Biochemist: The target is a gamma-glutamylcyclotransferase AIG2-like domain-containing protein from Chloroflexota.

Target sequence: MADQLPVFIYGTLLRGEPYHDRLAAVAAEIQDAVMPGAVLHNLGPFPMLRPGTGRVVGELVWLHSEVDEMALAELDTIEGVRRALYHRERRPVLLTGCGPLLEAWVYVGSEAIAEQYPVIPNGDWRQR

Starting binder: QLSEEELEEILEEIFEEFKEELLKVPQEEVQELMESMIKRIVEVLKENGINLTEEQVKVLFFPQ

Predicted structure:
Amino acid sequence: MADQLPVFIYGTLLRGEPYHDRLAAVAAEIQDAVMPGAVLHNLGPFPMLRPGTGRVVGELVWLHSEVDEMALAELDTIEGVRRALYHRERRPVLLTGCGPLLEAWVYVGSEAIAEQYPVIPNGDWRQR
Amino acid sequence: QLSEEELEEILEEIFEEFKEELLKVPQEEVQELMESMIKRIVEVLKENGINLTEEQVKVLFFPQ
Repeated sequence: MADQLPVFIYGTLLRGEPYHDRLAAVAAEIQDAVMPGAVLHNLGPFPMLRPGTGRVVGELVWLHSEVDEMALAELDTIEGVRRALYHRERRPVLLTGCGPLLEAWVYVGSEAIAEQYPVIPNGDWRQR
Repeated sequence: QLSEEELEEILEEIFEEFKEELLKVPQEEVQELMESMIKRIVEVLKENGINLTEEQVKVLFFPQ
């Protein structure tokens, strides 16, 4: 926890979404956040985030350090497998009401895929 | 049972097929396509001794 970057989530894991409870079980902290310089595409059942001239509304999640260690080998396999769809980048995000930028991990979708689906104009999966 | 490397290759193939379909199907077909892929992943993992629910697979492979 102390030396891990938080993860910026923007879709099906957000509070109020169907799969959030699985995330909440392993999160040490969740805070509202906004990622500048990004746009969100609506694929239907899930979104894809891309760099762009907009902002994306989401949440920052800090995971328990035990979870990180326990998932290390499985994360390497899972990350390799899902690179067909997206990959993980470090990008700045703003905590709502704080002002300072924080570095966070974010999953950035394939450009070729995302461009085929409409942009969510307000950048907010929950208000799509 | 498959080796770890063989299992990874099969999972990568499933994801590549999903990507190829995403490039050519309309938005309204994506839900059914995703559900089909998740079921395939669950079955492959189960055949190799890894018992995960569809929900667990969704969270692990779609971490947004």

Structural biologist: Every structure and binding outcome here is computed rather than measured.

Biochemist: Does p.Leu23Gln outperform the starting binder?

Structural biologist: No, it is predicted to underperform, so the start remains our reference. Leu23, in the binder's first helix, rests against the target's Ala112 and Ile113. Glutamine meets the target's Gln116 instead, probably leaving that nonpolar patch less well covered.

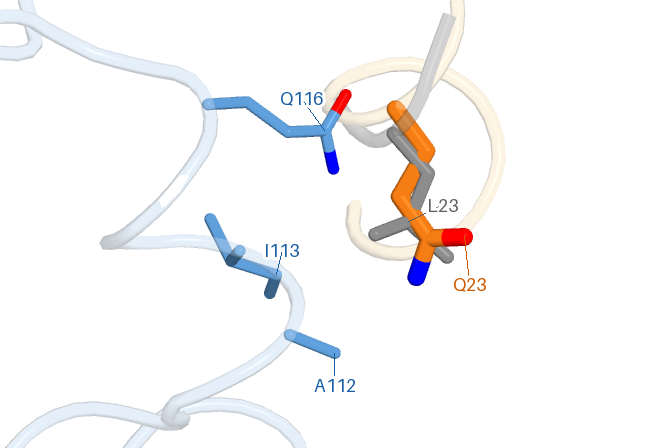
The p.Leu23Gln site with target Ala112, Ile113 and Gln116, showing the old side chain in gray, the new in orange and target residues in blue. Each close-up shows one of several predicted models, with close polar atoms joined by dashes; the discussion ignores those that don't recur across predictions.

Biochemist: How would you characterise p.Lys58Phe?

Structural biologist: Predicted binding improves, and this becomes the reference. Lysine, in the binder's third helix, touches only the target's Tyr19. Phenylalanine also reaches the target's Thr12, and its ring plausibly offers both a broader packing surface.

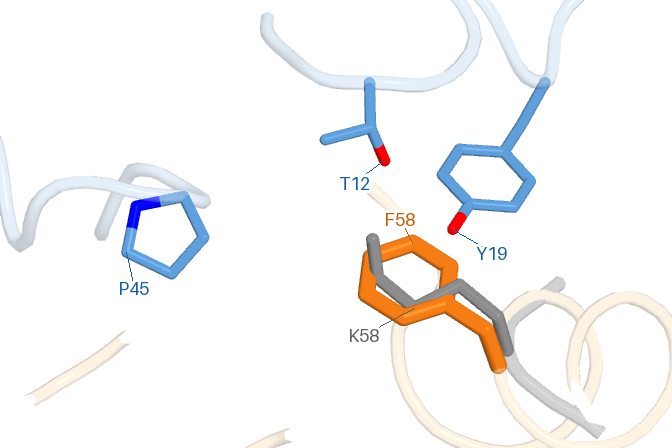
The p.Lys58Phe change with target Thr12, Tyr19 and Pro45.

Biochemist: Is p.Val30Ala/p.Glu55Asp/p.Gln64Val a stronger or weaker candidate?

Structural biologist: Much weaker, the predictions suggest. In the second helix, Ala30 keeps target Pro45 but loses Tyr117. Asp55 keeps target Tyr19 but loses Arg22. At the binder's tip, Val64 cannot make glutamine's side-chain hydrogen bonds to target Thr12 and Tyr86. This trial cannot apportion the damage.

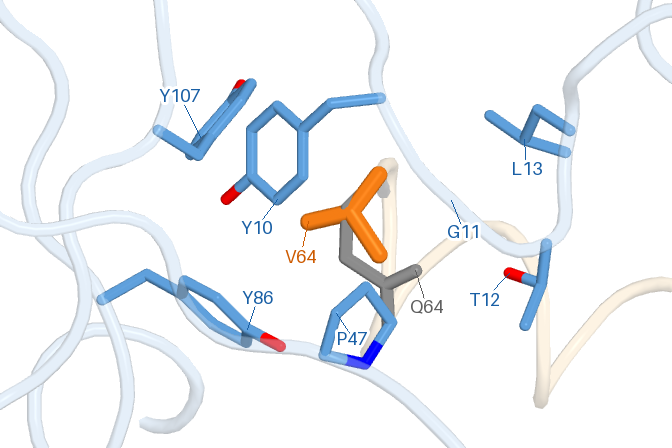
The p.Gln64Val change with target Tyr10, Gly11, Thr12, Pro47 and Tyr86.

Biochemist: What does p.Gln31Glu do to affinity?

Structural biologist: Nothing meaningful in the model, so the reference stays. Both similarly shaped side chains lie against target Pro45, and the added charge finds no partner.

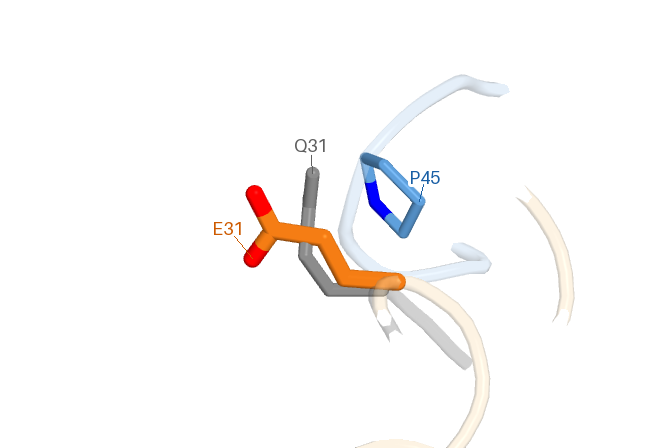
The p.Gln31Glu change beside target Pro45.

Biochemist: Does p.Gln56Glu/p.Pro63Ala outperform the reference?

Structural biologist: No, they are predicted to perform alike, and neither change is kept. Gln56 has no steady target contact, whereas glutamate forms a salt bridge with target Arg22. Ala63 trades proline's packing against target Arg82 and Tyr107 for contact with Leu13 and a backbone hydrogen bond to Arg82. Gains and losses may cancel, or both may be small.

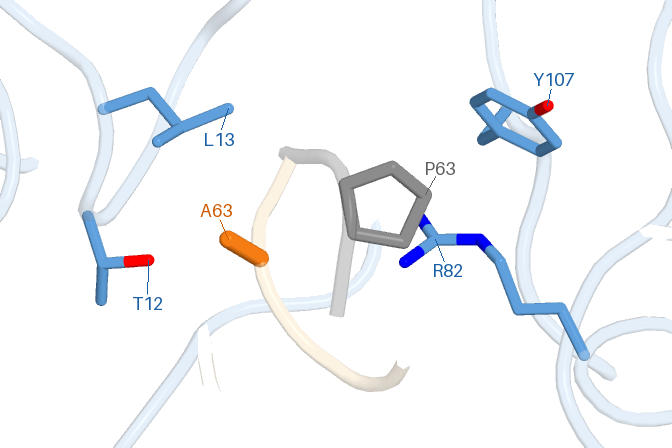
The p.Pro63Ala change with target Thr12, Leu13, Arg82 and Tyr107.

Biochemist: What is the binding outcome of p.Val30Asp?

Structural biologist: Predicted binding is severely impaired. Valine nestles against target Pro45 and Tyr117, while the aspartate variant cannot be placed reliably on the target. Burying a charge against those rings is probably costly.

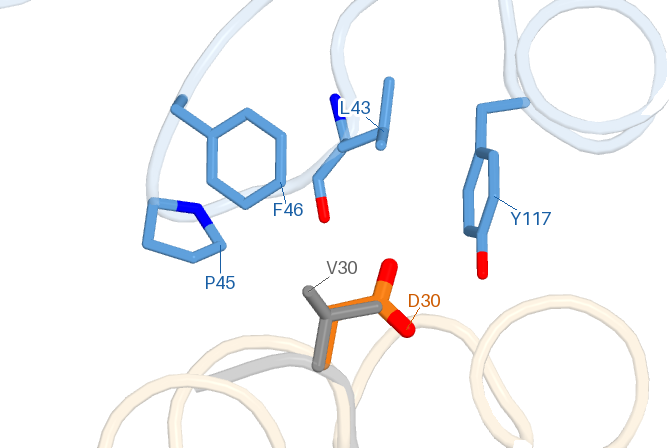
The p.Val30Asp variant laid onto the earlier design's pose, with target Leu43, Pro45, Phe46 and Tyr117.

Biochemist: Would p.Lys46Arg/p.Gln56Glu/p.Leu60Glu be stronger or weaker?

Structural biologist: Stronger, by prediction, and all three changes enter the reference. Binder position 46 makes no steady target contact either way. Glu56 again pairs with target Arg22. Leu60 lies against target Ile78, with a backbone hydrogen bond to Arg82; Glu60 instead forms a salt bridge with Arg82, touches Leu75 and hydrogen-bonds to Leu72's backbone. Matching acids to the target's arginines may help, but no change is isolated.

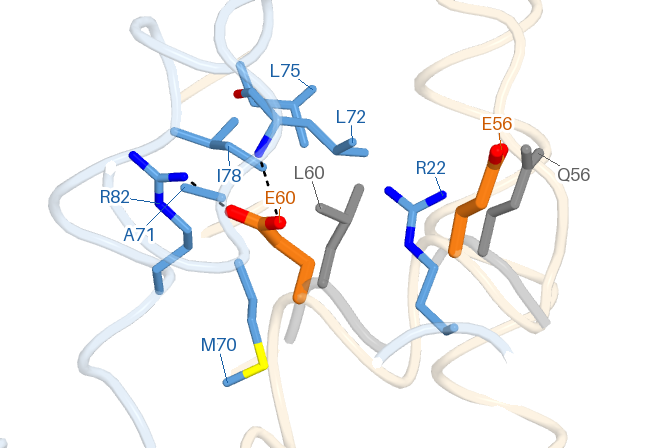
The p.Leu60Glu/p.Gln56Glu changes with target Arg22, Leu72, Leu75, Ile78 and Arg82.

Biochemist: How does p.Glu56Lys affect affinity?

Structural biologist: It lowers predicted affinity. The salt bridge to target Arg22 gives way to neighbouring positive charges. Lysine does pair with target Glu74, but that apparently fails to compensate, so Glu56 stays.

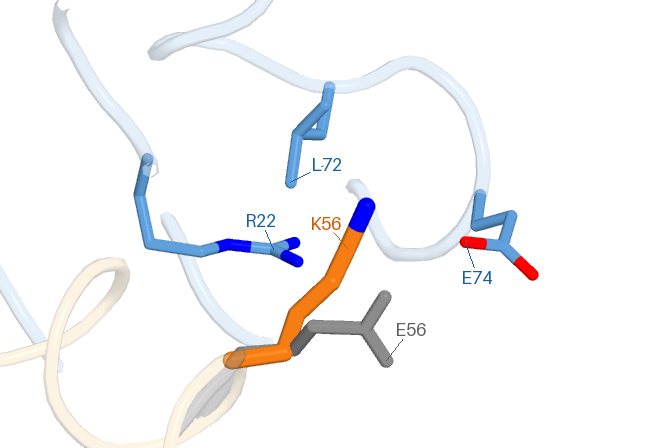
The p.Glu56Lys change with target Arg22, Leu72 and Glu74.

Biochemist: Does p.Phe58Lys outperform the reference?

Structural biologist: No, it underperforms in the prediction. Restoring lysine keeps contact with target Tyr19 but gives up Thr12, and binder Gln64 loses its hydrogen bond to Thr12's backbone. The ring's advantage seems to hold in this newer background.

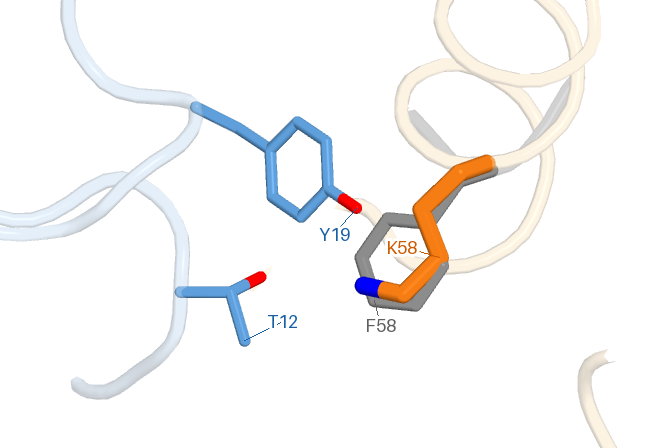
The p.Phe58Lys change with target Thr12 and Tyr19.

Biochemist: How would you describe binding with p.Lys19Glu/p.Met34Ile/p.Phe61Tyr?

Structural biologist: Impaired, according to the model. Lys19 spans target Ala84, Leu85 and Ile113, while glutamate retains only Ala84. Ile34 keeps methionine's partners, target Pro45 and Phe46. Tyr61 adds target Ile78 to phenylalanine's Val81 and Arg82. Binder Gln64 also loses its hydrogen bond to target Tyr86. The contacts don't identify which change is responsible.

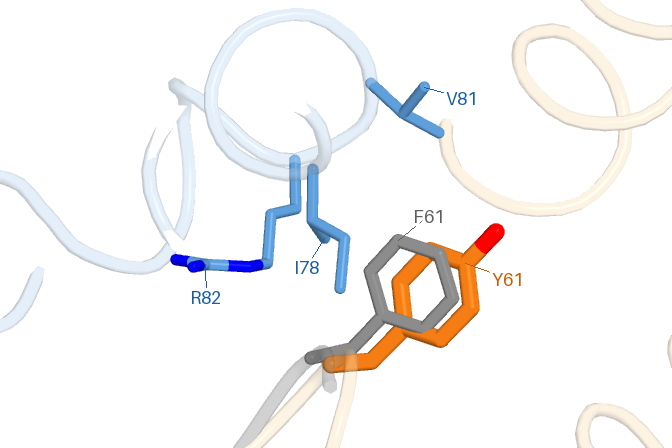
The p.Phe61Tyr change with target Ile78, Val81 and Arg82.

Biochemist: Is p.Val30Ala/p.Glu56Asn/p.Phe61His a stronger or weaker candidate?

Structural biologist: Far weaker, as modelled. Ala30 again loses target Tyr117. Asn56 replaces the salt bridge to target Arg22 with a hydrogen bond, and the smaller, more polar His61 keeps target Val81 but loses Arg82. Any of these could contribute.

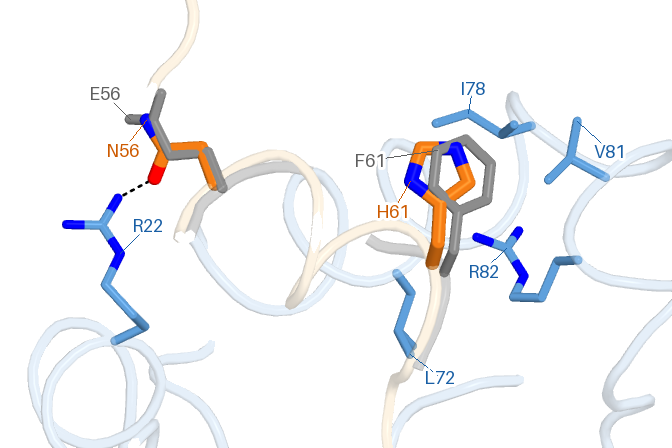
The p.Phe61His/p.Glu56Asn changes with target Arg22, Ile78, Val81 and Arg82.

Biochemist: What does p.Val30Ala alone do to affinity?

Structural biologist: Predicted affinity falls sharply. Alanine loses target Pro45 and Tyr117 and only grazes Leu43. Binder Leu23 also loses target Ala112, and binder Val25 its backbone hydrogen bond to Tyr117, as in both combinations containing Ala30. Valine's bulk seems to seat this whole region, and its loss could account for those earlier drops.

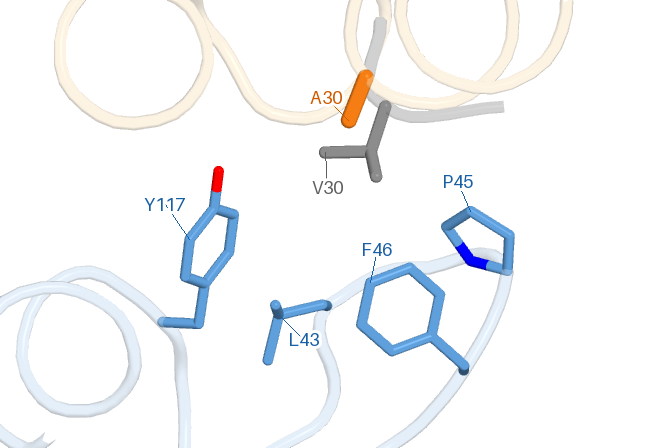
The p.Val30Ala change with target Leu43, Pro45, Phe46 and Tyr117.

Biochemist: Does p.Lys19Ala outperform the reference?

Structural biologist: No, predicted binding is about equal, so the reference stands. Alanine keeps target Ala84 but gives up Leu85 and Ile113. Those lysine contacts appear dispensable, so their loss alone is unlikely to explain the trial containing Glu19.

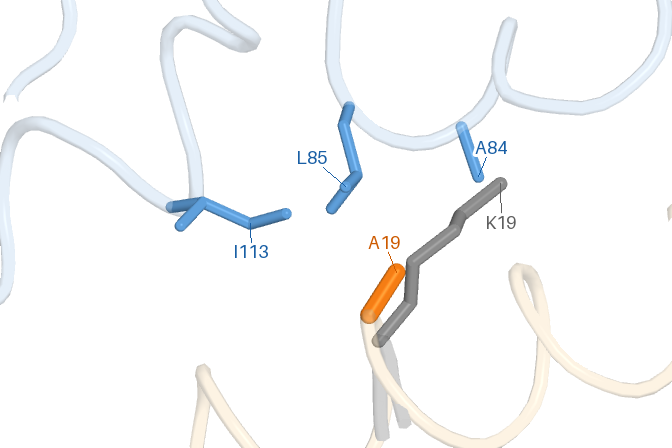
The p.Lys19Ala change with target Ala84, Leu85 and Ile113.

Biochemist: Characterise the outcome of p.Phe18Leu/p.Pro26Met/p.Gln27Leu.

Structural biologist: Predicted binding is greatly impaired, with no trustworthy placement on the target. In the reference, Phe18 contacts target Phe46 and Leu85, and Pro26 brushes target Tyr117. Gln27 sits against target Leu43, Gly44 and Tyr117 and hydrogen-bonds to Asn42's backbone. Losing the aromatic ring, the loop's rigidity or that hydrogen bond could each matter.

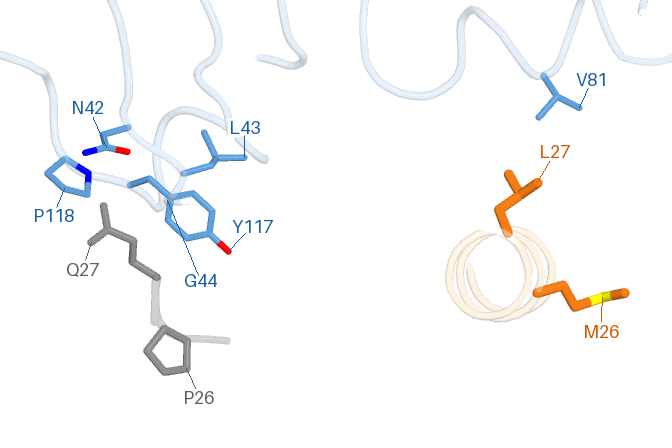
The p.Gln27Leu/p.Pro26Met changes laid onto the earlier design's pose, with target Asn42, Leu43, Gly44 and Tyr117.

Biochemist: Would p.Phe15Met/p.Lys19Ala be stronger or weaker?

Structural biologist: Stronger, the model suggests, and both changes join the reference. Met15 touches the same target residues as phenylalanine: Val81, Ala84 and Leu85. Ala19 again keeps only Ala84, while binder Glu8 and Glu12 gain contact with target Thr77 and Val81. Since p.Lys19Ala alone is neutral, methionine or the pairing probably supplies the gain. Its flexibility may let the helix settle better.

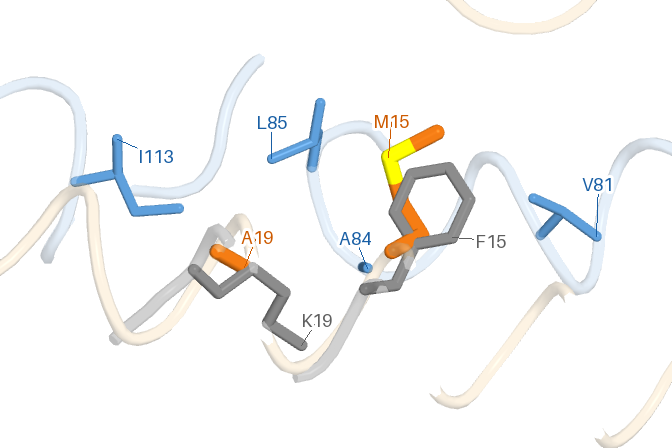
The p.Phe15Met/p.Lys19Ala changes with target Val81, Ala84, Leu85 and Ile113.

Biochemist: What does p.Glu8Lys do to affinity?

Structural biologist: Predicted affinity holds steady, and Glu8 stays. Either side chain leans on target Thr77, so charge seems unimportant at this edge.

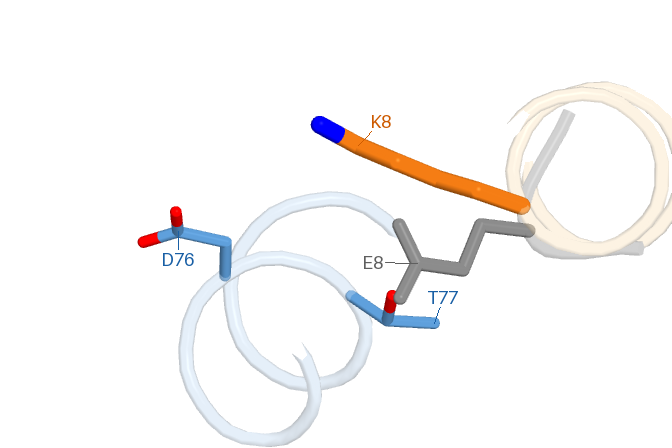
The p.Glu8Lys change with target Asp76 and Thr77.

Biochemist: Which design comes out best overall?

Structural biologist: The one carrying p.Phe15Met/p.Lys19Ala/p.Lys46Arg/p.Gln56Glu/p.Lys58Phe/p.Leu60Glu. It is predicted to bind far better than the start, with a confidently modelled interface.

Final binder: QLSEEELEEILEEIMEEFAEELLKVPQEEVQELMESMIKRIVEVLRENGINLTEEEVFVEFFPQ

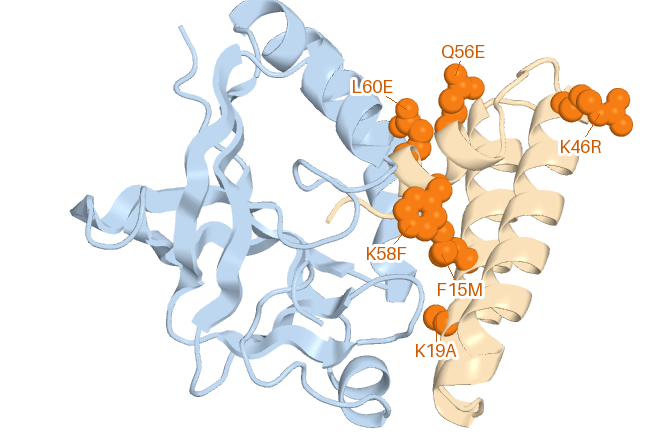
The final complex, with the target pale blue, the binder pale orange and side chains differing from the start as orange spheres.

Biochemist: So what does this target want from a binder?

Structural biologist: The predictions favor well-fitted nonpolar side chains: Val30 against target Pro45 and Tyr117, Leu23 against target Ala112 and Ile113, and Phe58 against target Thr12 and Tyr19. Met15, alongside Ala19, suits the target's Val81, Ala84 and Leu85.

They also favor Glu56 near target Arg22. Glu60 arrives in a beneficial combination, but its salt bridge is absent from the final model, leaving a backbone hydrogen bond to target Arg82. Binder Phe18, Met34 and Phe61 supply further packing, and Gln27 and Gln64 hydrogen-bond to target loops, though none of these is tested alone. Binder positions 8 and 31 tolerate the charge changes tried.

Above all, the predictions argue against shrinking Val30 or making it acidic. They also disfavor glutamine at binder position 23 and lysine at 56 or 58.